# Mutating a nanobody against a Sphingomonas DUF2147 protein

The surface covered by this nanobody (VHH) is a patch of strands and connecting loops toward the C-terminus of a DUF2147 domain-containing protein from Sphingomonas. It mixes aliphatic side chains with arginines and a histidine. All structures here are computed, and every gain, loss or tie is likewise a prediction rather than a measurement.

Target sequence: MDWKKPLFAAAALLAVAPSMAAASPLEGRWINPKHSVTVRIGACGPTMCGRVVDASPRAREKAAAGGTPNLIGTPLLTNLAAANGGWKGSVFVPDHNIRASANLKLLAPNQLKVQGCVLAGLLCRSQVWTRID

Starting nanobody: QVQLQESGGGLVEAGGSLRLSCLGSGLTSSFKVVGWFRQAPGKEREFVASIRSSDGSTNYADSVKGRFTISRDNAKNTVYLQMSSLKPEDTAVYYCAGARDPYDFVWGQGTQVTVSS

Modelled complex:
């Protein structure tokens, strides 16, 4: 009398949902005070970046005159890393073809303070960008 | 509108000196900061030196500290860049700029500096 006895069928299908890293509150689409440039901020490898996704004809013209003929897709904010309750990185100013240091802070879920500093920190200005998504 | 004019560029041997000038009507009074930038082929425009209009305080890029000196003559509406101990890596087009904020720059046309080895 021969007997083979299988078997476990322990089908523990663990549906491993992909681990969703919490989205940064910085992620999204942001428009400048003049409503001339829209930037999408998201992950760019180990840091975050912001690329132009929309811009007015005037903003495109000024960027091209400064040496950036293709403003759409241009990374304006780069190397954004968490620092001191906000983010630090770089901002590119296409109209003048210069790079400034950037400090970002959320004032509210839909209000982003963007400070750019040029001339080795000698001249700084802040703008409040608005979330549109 | 203020127009800026650079002069004093040229060819110089490594270790040499040049003095750049930037002239503009109202240059020393119309801007919060006046400065020099440079751009080498295939590179982004980079900061070199600046002078604050209100108090004359100066600032320099690390790459030029101790070799370059920015100064001004308010009576002549002129800002200078004295360049010493020049290196081949200082080769660039040098631009004078006046700034009121990070988004409001007025530029000169640029002057070529070429440092031969």
């Amino acid at each position: 009398m021969d007997w083979k006895k299988p078997l476990f069928a322990a089908a523990a299908l663990l549906a491993v949902a992909p681990s969703m890293a919490a989205a940064s509150p910085l992620e999204g689409r942001w428009i400048n005070p003049k409503h001339s440039v829209t930037v999408r901020i998201g992950a760019c490898g180990p840091t975050m970046c912001g690329r132009v996704v929309d811009a007015s004809p005037r903003a495109r013209e000024k960027a091209a005159a400064g040496g950036t003929p293709n403003l759409i897709g241009t990374p304006l904010l780069t190397n954004l890393a968490a620092a001191n309750g906000g983010w630090k990185g770089s901002v590119f100013v296409p109209d003048h073809n210069i790079r400034a240091s950037a400090n970002l802070k959320l004032l509210a879920p839909n209000q982003l303070k963007v400070q750019g500093c040029v001339l080795a920190g000698l001249l700084c200005r802040s703008q409040v960008w608005t979330r549109i998504d | 509108q203020v127009q800026l004019q650079e002069s004093g560029g040229g060819l110089v041997e490594a270790g040499g000196s040049l003095r750049l000038s930037c002239l503009g009507s109202g240059l020393t009074s119309s801007f919060k900061v006046v400065g020099w930038f440079r751009q080498a082929p295939g590179k982004e425009r980079e900061f070199v030196a600046s002078i604050r209009s209100s108090d004359g305080s100066t600032n320099y890029a690390d790459s030029v500290k101790g070799r370059f000196t920015i100064s001004r003559d308010n009576a002549k509406n002129t800002v200078y860049l004295q360049m010493s101990s020049l290196k081949p890596e200082d080769t660039a087009v040098y631009y004078c700029a006046g700034a009121r904020d990070p988004y409001d720059f007025v530029w000169g046309q640029g002057t070529q500096v070429t440092v031969s080895s």

Numbering runs sequentially along each chain, without an antibody scheme. All mutations are in the binder, and each mutant is built from and compared with the reference, the best design so far.

## 1. R52K

R52K ranks level with the starting design, which remains the reference. This CDR2 arginine only grazes target L122, so it may have little to lose. Lysine keeps the charge, although the mutant's position on the target is uncertain.

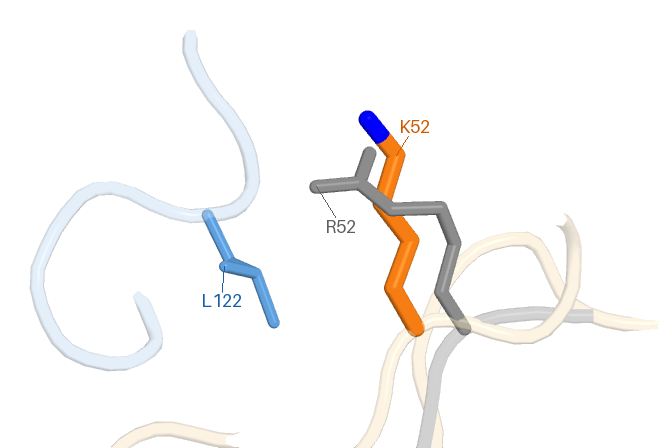
R52K beside target L122, with the old side chain gray, the new one orange and target residues blue, as in all close-ups. Dashes in these pictures mark polar contacts in a single prediction; some don't hold up in repeat predictions, and the text doesn't count them.

## 2. V33L/Y103R/D104K

V33L/Y103R/D104K ranks lower. In the reference, binder V33 (CDR1) rests on target L119 and L122. In CDR3, Y103 lies against target V93, R125 and Q127, and D104 brushes target H96. Added positive charge near that arginine could be unfavorable, but the mutant has no reliable pose and no mutation can be singled out.

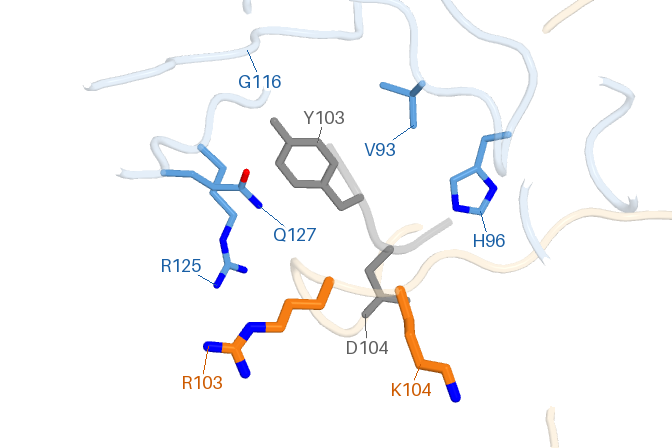
Y103R and D104K superposed on the reference pose, near target V93, H96, R125 and Q127.

## 3. R100N

R100N makes no appreciable difference and is not kept. The CDR3 arginine makes only glancing contact with target L123, suggesting that its length and charge contribute little, though the mutant cannot be placed with confidence.

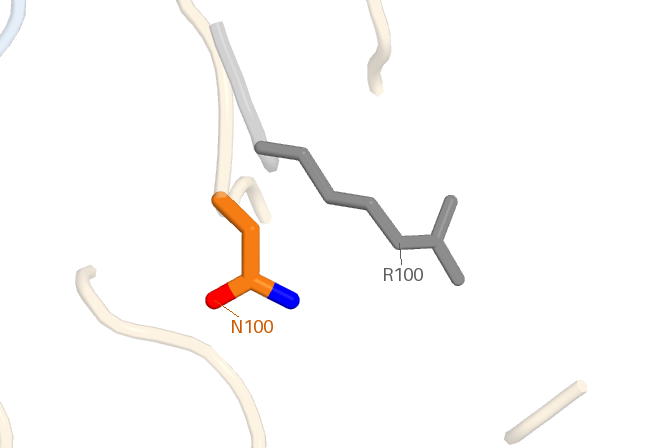
R100N, with no target residue close enough to be drawn.

## 4. P102Q

P102Q comes out behind in the prediction. The CDR3 proline nestles against target V118, L123, C124 and R125. No dependable pose emerges for glutamine, whose polar amide may suit this largely apolar site poorly.

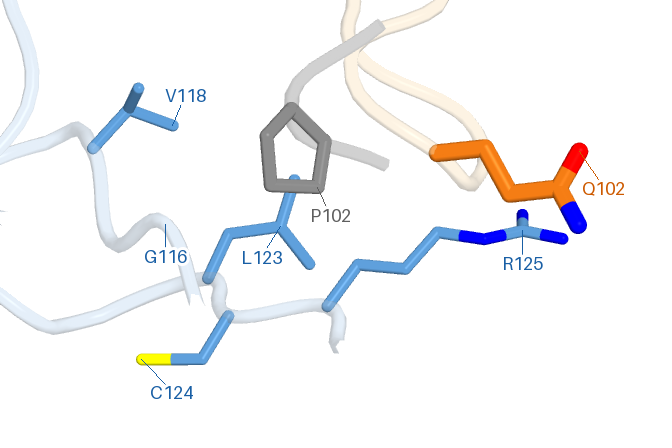
P102Q superposed on the reference pose, among target V118, L123, C124 and R125.

## 5. S50D/Y103M/F105L

S50D/Y103M/F105L ranks lower. Binder S50 (CDR2) sits at the edge of target L119 and L122, while F105 (CDR3) covers target H96, I98 and V118. The mutant puts a charge beside leucines and removes two aromatic rings. Any of these changes could be responsible, and its contacts are unresolved.

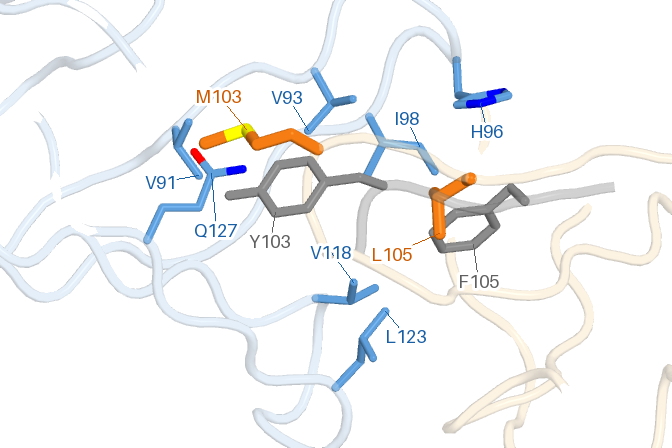
F105L and Y103M near target V93, H96, I98, V118 and Q127.

## 6. S50K

S50K falls behind the reference in the prediction. Serine only skims target L119 and L122, so lost contact is an unlikely cause. The mutant's pose is uncertain, but a long, charged lysine may not fit beside these leucines.

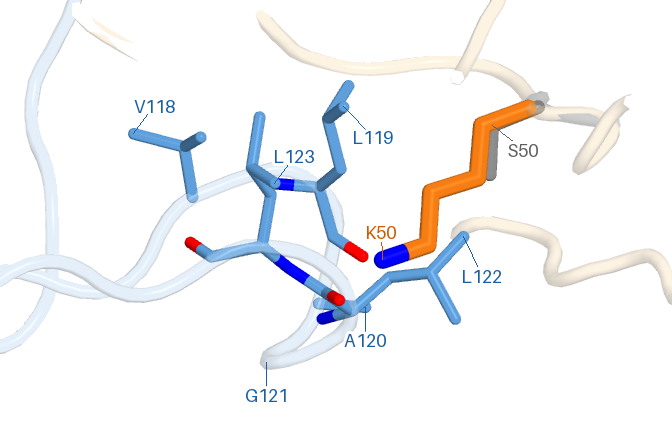
S50K superposed on the reference pose, beside the target segment from V118 to L123.

## 7. Y103E

Y103E ranks higher and becomes the reference. The tyrosine's packing against target V93, R125 and Q127 gives way to faint contact with target H96 and Q127, while binder F105 now reaches target L119. Removing the ring may let CDR3 settle differently. A negative charge could also suit the vicinity of target R125, although no salt bridge from the glutamate appears.

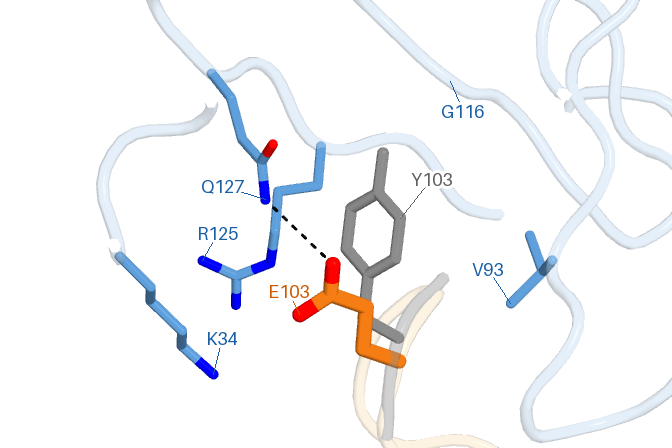
Y103E with target K34, V93, R125 and Q127.

## 8. S50R/D101W/F105M

S50R/D101W/F105M ranks far lower. In the new reference, binder S50 hydrogen-bonds to the backbone of target L119, D101 (CDR3) forms a salt bridge with target R125, and F105 spans target H96, I98, V118 and L119. All are replaced together, and with no trustworthy pose the loss cannot be apportioned.

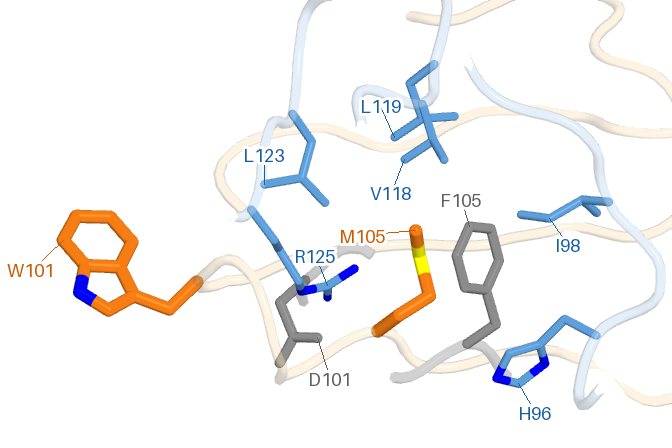
F105M and D101W near target H96, I98, V118, L119 and R125.

## 9. S50K

S50K, now on the Y103E background, comes out far behind in the prediction. The serine here both touches target L119 and bonds to its backbone. Lysine again yields no reliable placement, consistent with there being little room at this position.

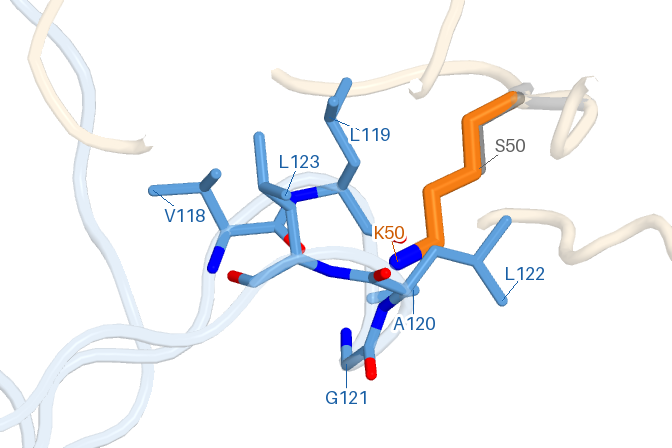
S50K superposed on the reference pose, near target L119, A120 and L122.

## 10. S53T

S53T leaves the ranking essentially unchanged and is not retained. Neither serine nor threonine at this CDR2 position makes lasting contact with the target, which probably explains why the extra methyl group is tolerated.

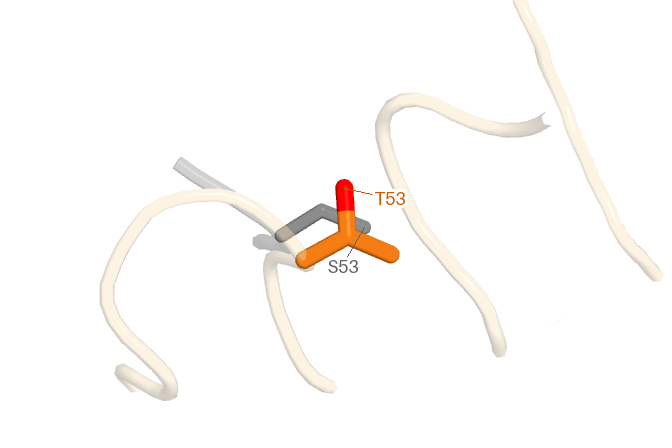
S53T, with no target residue near enough to be shown.

## 11. S50L/R52Y/D101I

S50L/R52Y/D101I ranks much lower. In the reference, binder S50 and R52 hydrogen-bond to the backbone of target L119 and L122, respectively, and D101 pairs with target R125. Larger apolar surfaces evidently do not compensate in this combination, though the unresolved pose leaves each mutation's share unknown.

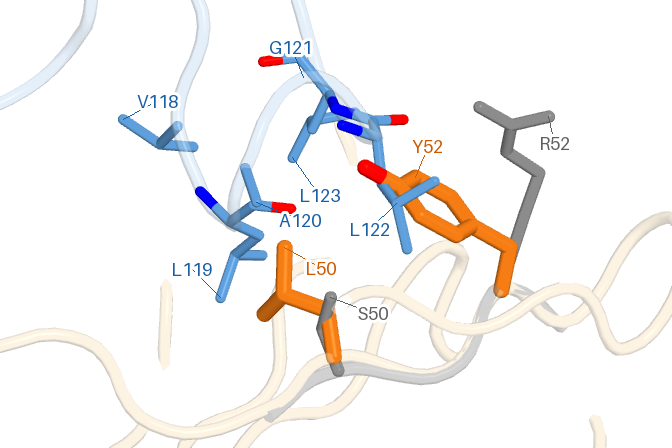
R52Y and S50L superposed on the reference pose, along target V118 to L123.

## 12. P102W

P102W ties with the reference, which stays in place. Tryptophan keeps proline's contacts with target V118 and R125, gives up L123 and C124, and reaches V91, V93, G116 and Q127. Taken with the glutamine result, this suggests that apolar packing matters more here than proline's particular shape.

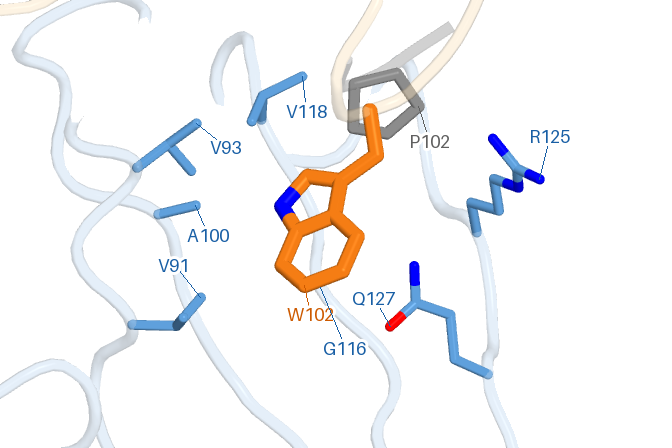
P102W among target V91, V93, G116, V118, R125 and Q127.

## 13. R52S/N59Y/F105N

R52S/N59Y/F105N comes out far behind in the prediction. Binder N59 (CDR2) ordinarily bonds to the backbone of target A120 and lies against A120 and L122. The mutant replaces it along with the hydrogen-bonding R52 and the hydrophobic F105. Its pose is too uncertain to show which change matters most.

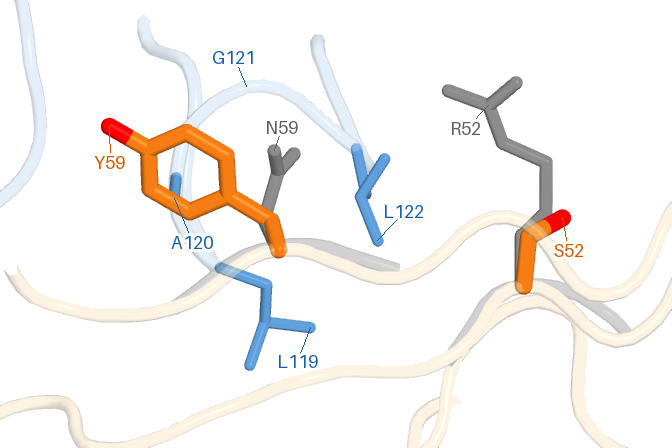
N59Y and R52S superposed on the reference pose, beside target L119 to L122.

## 14. F105Y

F105Y ranks far lower. The phenylalanine sits against target H96, I98, V118 and L119, and tyrosine adds only a hydroxyl. No reliable pose shows where that group goes, but a close-fitting, mostly hydrophobic site may offer it neither space nor a partner.

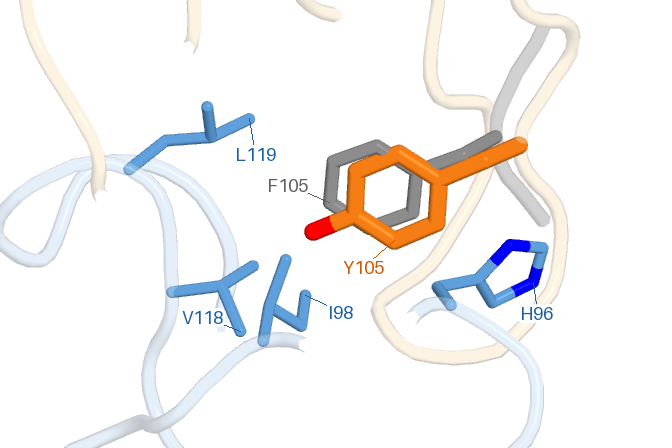
F105Y among target H96, I98, V118 and L119.

## 15. R52K/S53T/S57R

R52K/S53T/S57R comes out ahead in the prediction, and all three CDR2 mutations pass into the reference. Binder K52 merely brushes target L122, losing arginine's backbone hydrogen bond, and T53 stays clear of the target. R57 lies against L122, which serine had only grazed. That packing is a plausible source of the gain, since R52K and S53T were each neutral earlier, but S57R is not tested alone.

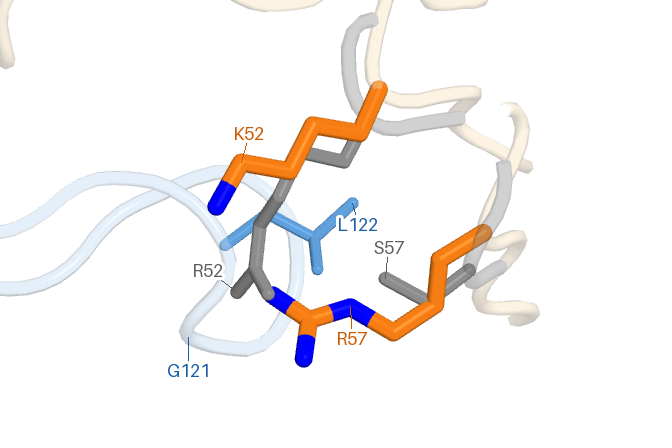
R52K and S57R beside target G121 and L122.

## 16. N59A/P102A/F105V

N59A/P102A/F105V ranks much lower. Each mutation shortens a binder side chain at the interface: N59 against target A120 and L122, P102 against the stretch from L123 to R125, and F105 against I98 and V118. Lost packing and hydrogen bonding are likely causes, although the mutant cannot be reliably positioned.

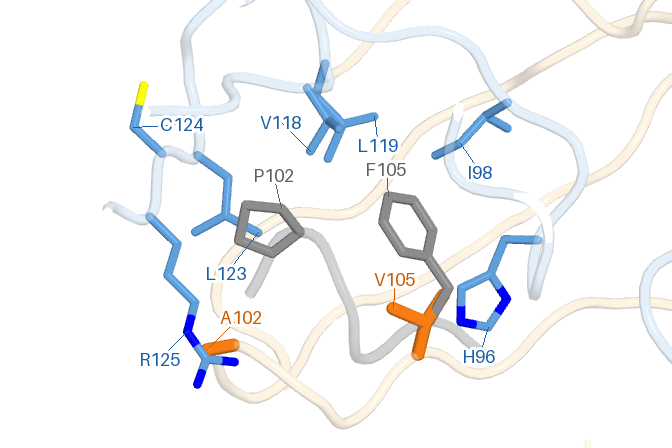
P102A and F105V superposed on the reference pose, near target H96, I98, V118, L123 and R125.

## 17. D101V

D101V falls far behind in the prediction. The aspartate both rests against target R125 and forms a salt bridge with it, which valine cannot do. The mutant's pose is undetermined, but this single mutation points to the charge pair as an important anchor.

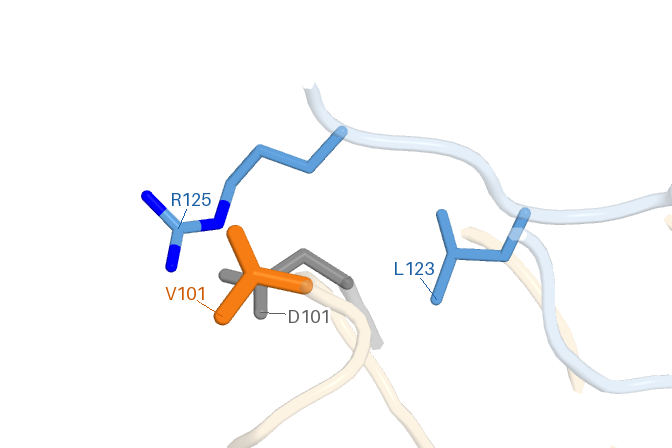
D101V beside target L123 and R125.

## 18. S50G

S50G ranks far higher and becomes the reference. Serine pressed against target L119, whereas glycine only skims L119 and L122. Meanwhile binder V33 gains contact with target L123, and the backbone of F105 hydrogen-bonds to target H96. Removing the side chain may let the target loop seat more comfortably, which fits the losses in every mutant with a larger residue here.

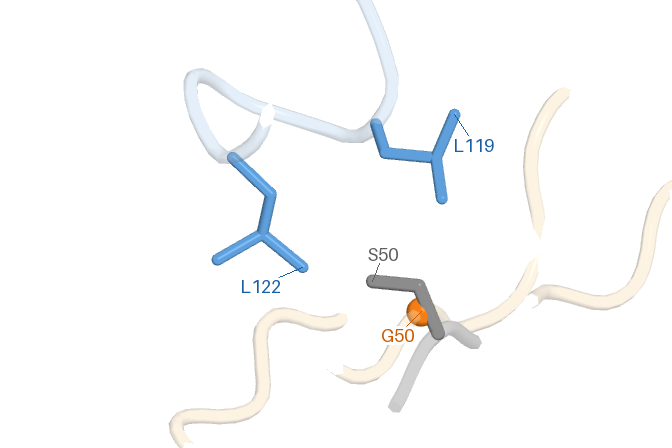
S50G beside target L119 and L122.

## The resulting interface

The best design carries S50G/R52K/S53T/S57R/Y103E. It ranks far higher than the starting nanobody, and its interface is predicted with confidence.

Final sequence: QVQLQESGGGLVEAGGSLRLSCLGSGLTSSFKVVGWFRQAPGKEREFVAGIKTSDGRTNYADSVKGRFTISRDNAKNTVYLQMSSLKPEDTAVYYCAGARDPEDFVWGQGTQVTVSS

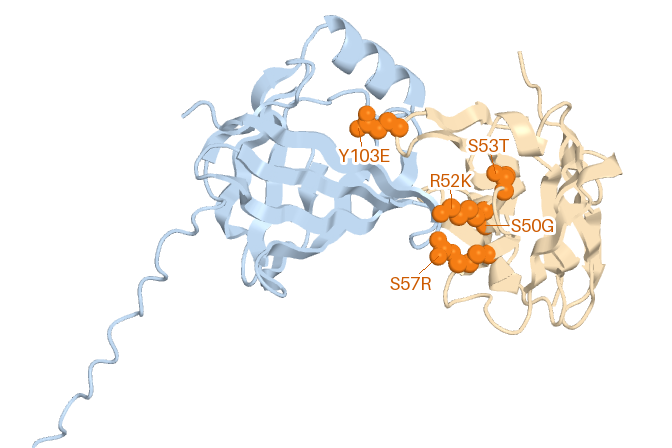
The final complex, with the target pale blue, the binder pale orange and side chains that differ from the start as orange spheres.

The predictions favor a binder that cradles the target's hydrophobic stretch from V118 to L123. Binder V33, F37, F47 and F105 surround target L119, N59 bonds to the backbone of A120, and R57 lies on L122. Binder W107 joins F105 on target H96 and I98, and E44 pairs with target R99, although these framework contacts are untested by mutation.

The clearest predicted preferences are for phenylalanine at binder position 105, aspartate at 101 opposite target R125, and glycine at 50. Position 102 accepts an apolar ring, either proline or tryptophan, and 103 does better with glutamate than tyrosine. The substitutions tried alone at 52, 53 and 100 matter little. The predictions argue against bulk at 50, glutamine at 102, a hydroxyl on the ring at 105, and loss of the negative charge at 101.